# Fitting a Minibinder to a BFN Domain

The target, a bacterial BFN domain-containing protein, poses a mixed chemical problem. Its site combines a strand edge that offers backbone hydrogen bonds, nonpolar side chains that favor burial, and charged groups that need water or a partner. An 85-residue minibinder must accommodate all three.

Target sequence: MVSIMDMVRAKIDGLALDITTNSPVVILSPENSDKILPIWIGHYEAWAIGMELSGITSKRPLTHDLLASIITAIGGKVERIEITELKEQTFYAAVYIKKNDDGLIKVDARPSDSMALALKTNAPIMINNELLTMSPEQKESQGLPKNEESLKERLRRINPEDFGNYTL

Starting binder: MTPEEAKEIAEELQELFREAGYPVKVHALLMLREGDILYIFVFFYGGRHRYFVVRATPDPEEEREQLLEGLEEIVAWLEEIRAKQ

Predicted starting complex, target first:
Amino acid sequence: MVSIMDMVRAKIDGLALDITTNSPVVILSPENSDKILPIWIGHYEAWAIGMELSGITSKRPLTHDLLASIITAIGGKVERIEITELKEQTFYAAVYIKKNDDGLIKVDARPSDSMALALKTNAPIMINNELLTMSPEQKESQGLPKNEESLKERLRRINPEDFGNYTL
Amino acid sequence: MTPEEAKEIAEELQELFREAGYPVKVHALLMLREGDILYIFVFFYGGRHRYFVVRATPDPEEEREQLLEGLEEIVAWLEEIRAKQ
């Protein structure tokens, strides 16, 4: 059965562009924190999420529109989505569907698809609080051995003049 | 601040911290919100992340103040990580 996780409700704060990699990013904001969880997604998924956030509807149903319609047509309701874990640099999500009195049905999904569906169906988005401290791009847990003089002096010297030297 | 300037800043910050012994990864994210242009600078270090936001303004000194404030938070965060090791 599902293990107990520390889940927090979040909102999609918006879409961002990672200028460094030219990749779209969903910005999730936990409701009880000023932290964010950036989730890098594909361009097609970003476009779908962007349309939902903007309230723009297409003339023809998009894939996520069709998914929501099918769920409703078979008597189901999206109860919530959860972004649950990061394994092998991949974020995992689940869509929970309530169908009449059959209890909750859990469906594995990519975070991008689950978020688009949540927006379409106005379902809560939950995130595993532990994900707020994880990074899919961090392979090494430790930095270089410390250079006690260089580190402290350089970091403590960061001021308006030093930033000017680095084109800040 | 322009997107090109934000990207250059992220690259310069990544190099600055690397030279100081912190091999961080720095990403500049561009977000448009309610008529504002927001730049989110995300730092990855030790399997953790921290960020700060710079709202683009016509006044470069206001942007610089936001950068300096954010960098003070990053330095404090890195020092906390080191103190726990």
């Amino acid at each position: 059965m599902v293990s107990i996780m520390d889940m927090v409700r979040a909102k999609i704060d918006g879409l961002a562009l990672d200028i460094t990699t030219n990749s779209p990013v969903v910005i999730l904001s936990p409701e009880n924190s000023d932290k964010i969880l950036p989730i890098w997604i594909g361009h097609y998924e970003a476009w779908a999420i962007g349309m939902e956030l903007s309230g723009i509807t297409s003339k023809r149903p998009l894939t996520h529109d069709l998914l929501a319609s099918i769920i409703t047509a078979i008597g189901g309701k999206v109860e919530r989505i959860e972004i649950t874990e990061l394994k092998e640099q991949t974020f995992y999500a689940a869509v929970y569907i309530k169908k009449n009195d059959d209890g909750l049905i859990k469906v594995d999904a990519r975070p991008s698809d689950s978020m688009a569906l949540a927006l379409k169906t106005n379902a809560p988005i939950m995130i595993n609080n532990e994900l707020l401290t994880m990074s899919p791009e961090q392979k090494e847990s430790q930095g270089l051995p410390k250079n006690e003089e260089s580190l402290k002096e350089r970091l403590r010297r960061i001021n308006p003049e030093d930033f000017g030297n680095y084109t800040l | 601040m322009t997107p090109e300037e934000a990207k250059e800043i992220a690259e310069e910050l990544q190099e600055l911290f690397r030279e100081a012994g912190y091999p961080v990864k720095v990403h500049a994210l561009l977000m448009l919100r309610e008529g504002d242009i927001l730049y989110i600078f995300v730092f990855f270090y030790g399997g953790r992340h921290r960020y700060f936001v710079v709202r683009a303004t016509p006044d470069p000194e206001e942007e610089r103040e936001q950068l300096l404030e954010g960098l003070e938070e990053i330095v404090a965060w890195l020092e906390e990580i080191r103190a726990k090791q």

All structures and outcomes here come from computation, not from experiment. Each variant is built on, and compared with, the best design so far, called the reference. Mutated positions always belong to the binder.

## 1. Position 80

The first mutation is E to I at position 80, in helix 2, where the glutamate has no lasting target contact. With it in place, the binder is predicted to match the reference. The isoleucine finds no steady partner either, and a shift in pose trades some contacts for others. The starting design remains the reference.

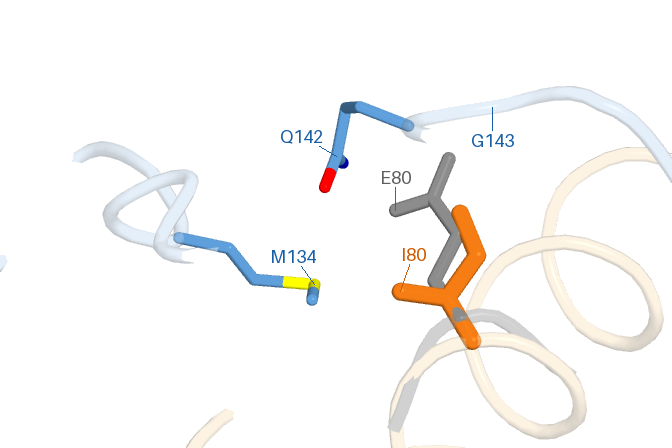
E to I at position 80 near target M134, Q142 and G143, with the old binder overlaid on the new pose (old side chain gray, new orange, target residues blue). Throughout, dashed lines are the polar contacts of just the one model drawn; the text goes by what most predictions agree on, which may be fewer bonds.

## 2. Positions 12, 31, 76 and 80

This variant combines E to T at position 12, M to F at 31, A to I at 76 and E to I at 80. In helix 1, E12 grazes target Y166 and T167; in strand 1, M31 rests on target D13 and G14. A76 and E80, in helix 2, lack steady partners.

The predicted hold is tighter, and this variant becomes the reference. In a shifted pose, F31 extends its reach to target L15, A16 and I27, and T12 hydrogen-bonds to the backbone of target D162. I76 meets target L151, and I80 meets target L144. Greater nonpolar burial plausibly helps, but no single mutation can take the credit.

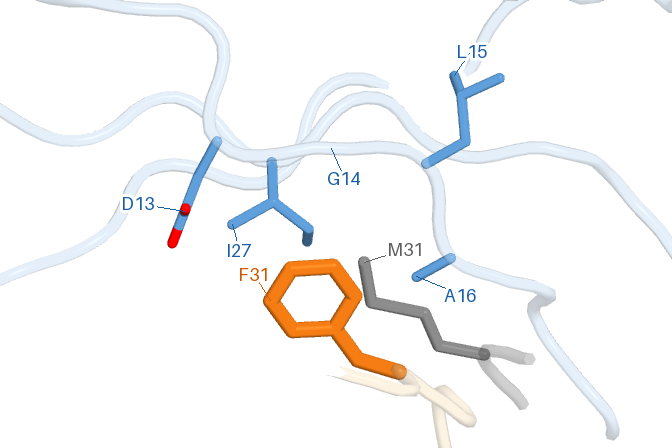
M to F at position 31, with target D13, G14, L15, A16 and I27.

## 3. Positions 7, 28, 29 and 76

The mutations are K to F at position 7, A to I at 28, L to K at 29 and I to F at 76. K7 touches target T20, A28 pairs backbones with target I19, L29 lies against target D18, V25 and W40, and I76 contacts target L151.

The binder becomes far less sticky in the prediction, and no reliable pose emerges. Burying lysine's charge against valine and tryptophan could be costly, although any of these mutations may contribute. None is kept.

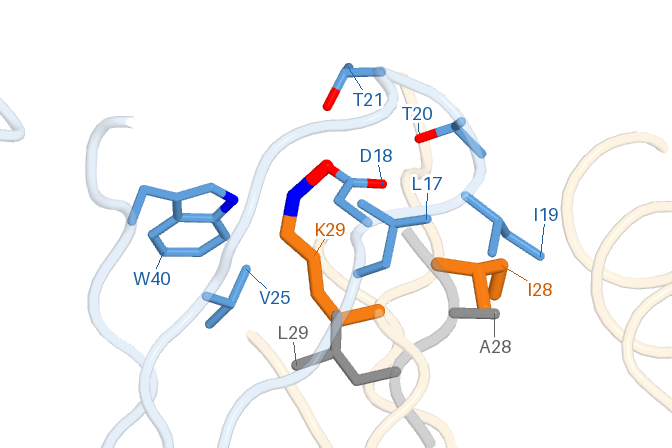
L to K at position 29 and A to I at 28, with target residues including D18, I19, V25 and W40.

## 4. Positions 5, 8, 72 and 76

Here the mutations are E to D at position 5, E to T at 8, E to D at 72 and I to H at 76. E5 touches target Y166, E8 has no regular partner, and E72 and I76 both touch target L151.

The variant is expected to associate about as readily as the reference, which stands. D5 retains target Y166, T8 skims target F163 and G164, and D72 forms a salt bridge with target K152, while H76 loses contact. Gains and losses may cancel, or each may matter little.

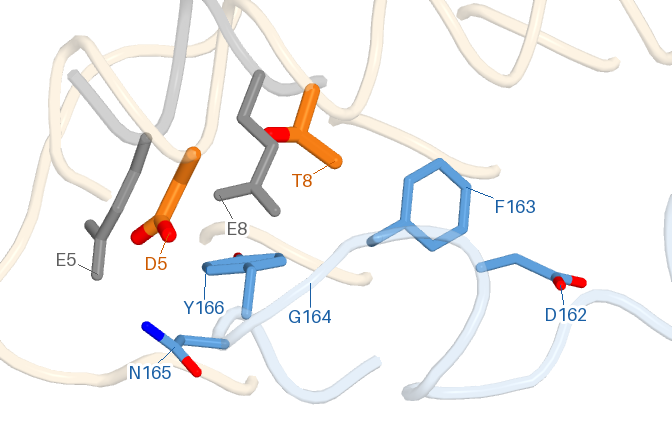
E to D at position 5 and E to T at 8, with target D162 through Y166.

## 5. Position 9

The mutation is I to Q at position 9, where helix 1 meets target F163 and Y166. The modelled binder appears to equal the reference, which is retained. Polar glutamine only brushes those rings, suggesting that close nonpolar contact here is dispensable.

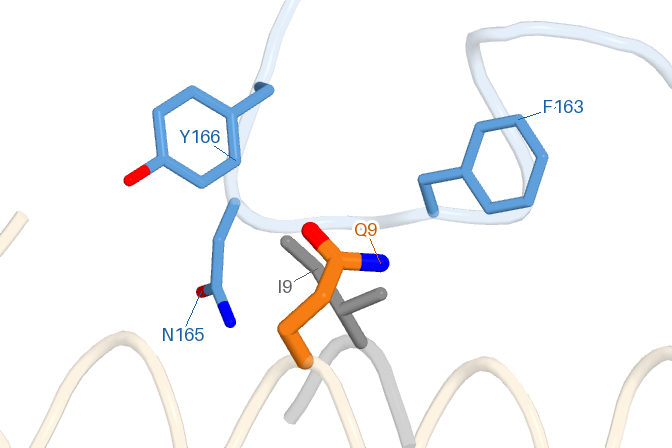
I to Q at position 9, with target F163, N165 and Y166.

## 6. Position 75

This variant carries V to I at position 75, in helix 2, where valine touches target L151 and R154. Its computed grip is neither tighter nor looser. Isoleucine also reaches target L155, but the added burial is presumably too small to matter. V75 stays.

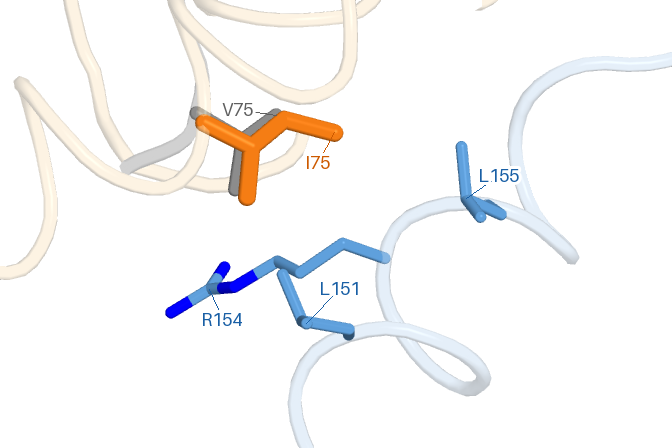
V to I at position 75, with target L151, R154 and L155.

## 7. Position 68

L to F at position 68 replaces a helix 2 leucine with no persistent target contact. It leaves predicted stickiness essentially unchanged. The ring reaches target L168, and binder E63 gains contact with target Y166, but these additions near the target's chain end seem to count for little. L68 stays.

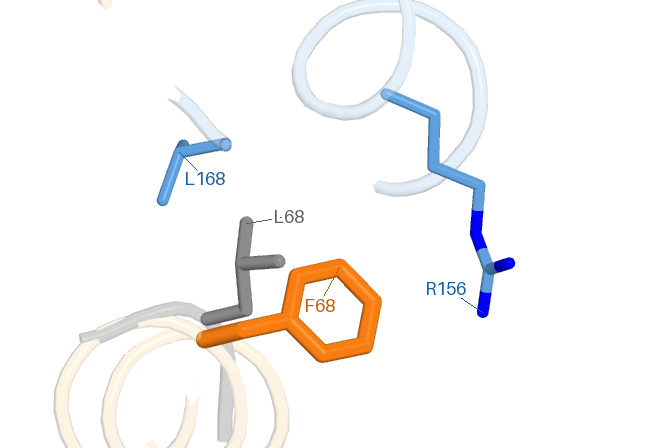
L to F at position 68, with target R156 and L168.

## 8. Position 48

R to E at position 48 reverses a charge in strand 3, where arginine just grazes target L86. The variant is predicted to associate as readily as the reference. Glutamate makes no steady contact, and binder H49 also leaves target L86, suggesting that this fringe contributes little. R48 stays.

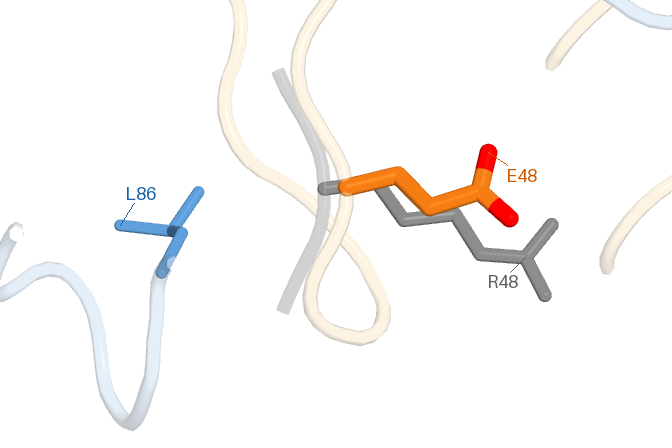
R to E at position 48, with target L86.

## 9. Positions 7, 31, 47 and 76

The mutations are K to F at position 7, F to I at 31, G to M at 47 and I to V at 76. K7 touches target T20, F31 covers target D13 through A16 and I27, the loop residue G47 skims target L86, and I76 meets target L151.

With these in place, the binder is predicted to underperform the reference, so they are discarded. F7 adds target I19, and M47 still only skims target L86. I31 keeps just target L15 and A16, while V76 leaves target L151 and grazes target E140. Reduced coverage by the smaller side chains is a plausible cause, though neither is tested alone.

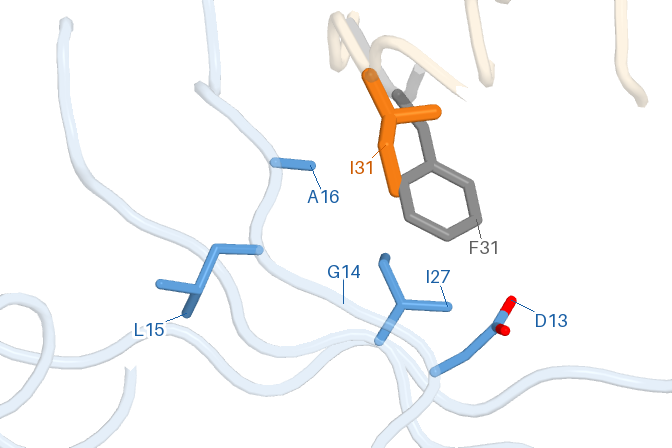
F to I at position 31, with target D13, G14, L15, A16 and I27.

## 10. Positions 7, 29, 33 and 76

This variant combines K to R at position 7, L to K at 29, R to L at 33 and I to V at 76. K7 contacts target T20, L29 meets target D18, V25 and W40, R33 forms a salt bridge with target D13, and I76 touches target L151.

The modelled hold is far looser, with no trustworthy placement of the binder, and the reference stands. Lysine at 29 recurs from variant 3, strengthening the suspicion against it, but removing R33's charge may also hurt.

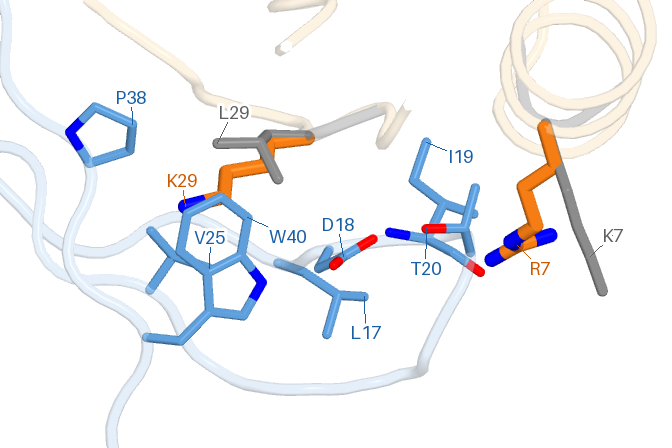
L to K at position 29 and K to R at 7, overlaid on the reference pose, with target residues including D18, T20, V25 and W40.

## 11. Position 30

The mutation is L to R at position 30, in strand 1, where leucine pairs backbones with target L17 and touches target I19. It makes the binder no more or less sticky in the prediction. Arginine preserves both interactions, probably because the pairing uses main-chain atoms and its aliphatic stem can substitute for leucine. L30 stays.

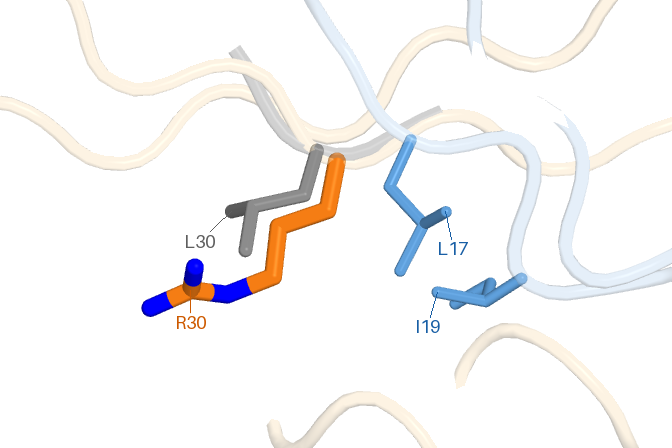
L to R at position 30, with target L17 and I19.

## 12. Position 72

E to L at position 72 replaces a helix 2 glutamate lying against target L151. Computed association is about the same as for the reference. Although nonpolar, leucine makes no lasting contact. Together with the tolerated aspartate in variant 4, this suggests an undemanding position. E72 stays.

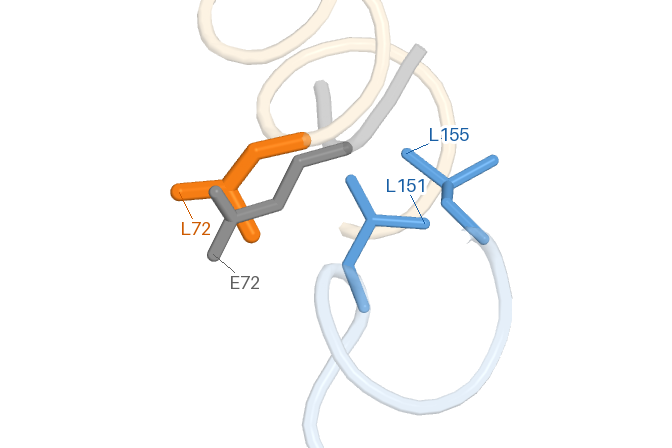
E to L at position 72, with target L151 and L155.

## 13. Position 50

R to D at position 50 reverses a charge in strand 3, where arginine lightly touches target S135. With it in place, the binder is predicted to outbind the reference, and it becomes the new reference.

D50 rests against target T133 and forms a salt bridge with target K139. Elsewhere, binder L16, Y51 and E79 gain contacts with target F163, T133 and L144, respectively. Charge complementarity is the likely explanation: a lysine that could repel arginine attracts aspartate.

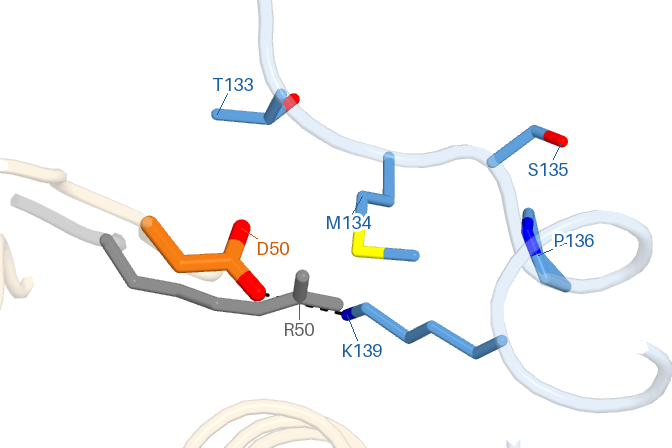
R to D at position 50, with target T133 through P136 and K139.

## 14. Positions 12, 28, 64 and 76

The mutations are T to R at position 12, A to K at 28, R to T at 64 and I to R at 76. T12 touches target D162 and F163, and A28's backbone bonds to target I19 and T20. In helix 2, R64 hydrogen-bonds to the backbone of target T167, and I76 now lies against target K139.

The predicted grip is far looser, and the complex has no dependable pose. Lysine may crowd the strand pairing, as isoleucine at 28 might in variant 3, and R76 may repel target K139. These possibilities cannot be separated, and the reference stands.

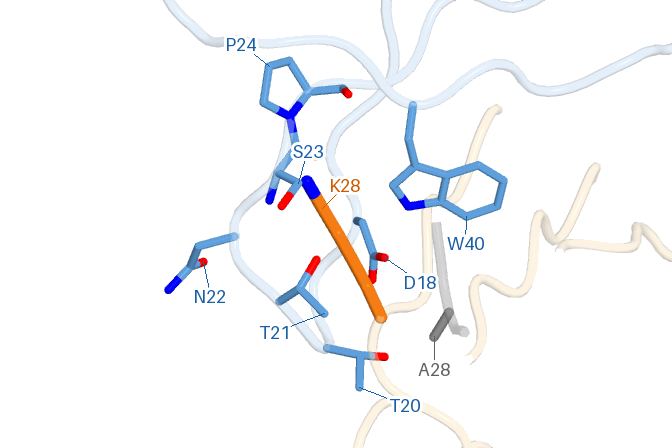
A to K at position 28, overlaid on the reference pose, with target D18, T20 through P24 and W40.

## 15. Position 29

L to V at position 29 shortens the strand 1 side chain that meets target D18, V25 and W40. This renders the binder far less sticky in the prediction, leaving no credible pose. Valine is nonpolar but may be too short to fill the space. Since both variants with lysine here also fare badly, the position appears to need leucine's shape as well as its hydrophobicity. L29 stays.

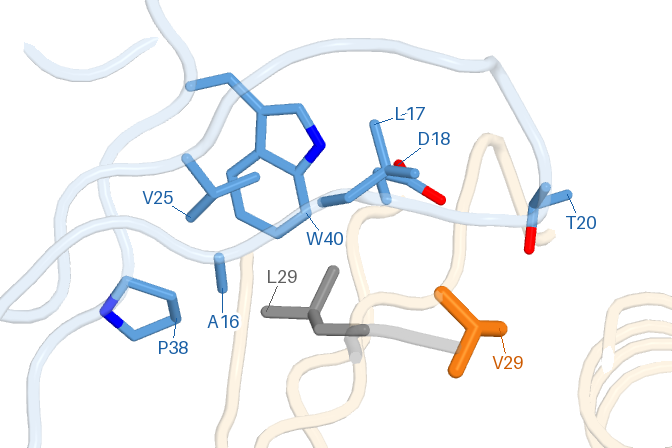
L to V at position 29, overlaid on the reference pose, with target residues including D18, V25, P38 and W40.

## 16. Position 84

K to S at position 84 replaces a lysine at the end of helix 2 that hydrogen-bonds to target Q142. The variant is expected to associate as readily as the reference. Serine loses that bond, and binder E79 leaves target L144, so these contacts are probably peripheral. K84 stays.

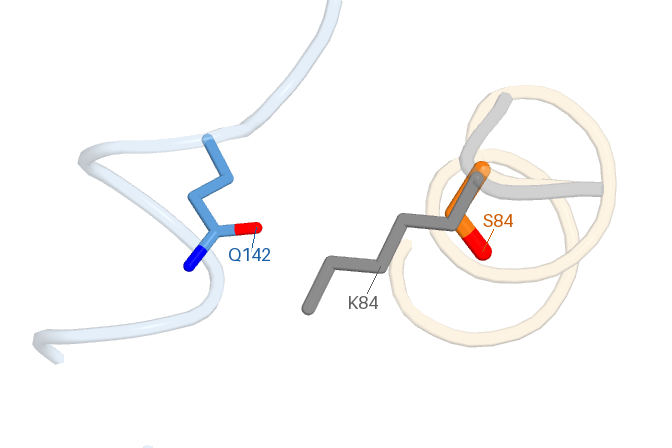
K to S at position 84, with target Q142.

## What the predictions favor

The best design is variant 13, carrying T12, F31, D50, I76 and I80. Its interface is modelled with confidence, and its predicted binding is far better than that of the starting binder.

Final binder: MTPEEAKEIAETLQELFREAGYPVKVHALLFLREGDILYIFVFFYGGRHDYFVVRATPDPEEEREQLLEGLEEIVIWLEIIRAKQ

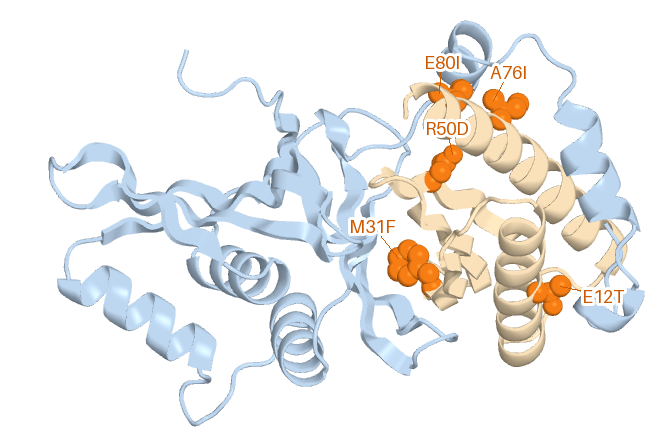
The final complex, with the target pale blue, the binder pale orange and side chains that differ from the start as orange spheres.

The predictions favor an interface built around binder strand 1, with A28 and L30 pairing backbones with target I19 and L17. The clearest side-chain preference is leucine at 29, against target V25 and W40. Also well supported is aspartate in place of arginine at 50, facing target K139.

Evidence from combined mutations more tentatively favors a small residue at 28, a broad aromatic at 31 over target L15, A16 and I27, and arginine at 33 opposite target D13. T12, I76 and I80 belong to a favorable combination, but their individual value is unproven. Positions 9, 30, 48, 68, 72, 75 and 84 tolerate the substitutions tried without benefiting from them.

The predictions argue against shortening residue 29 and, less directly, against charging it, enlarging residue 28, shrinking residue 31 or placing positive charge beside target K139.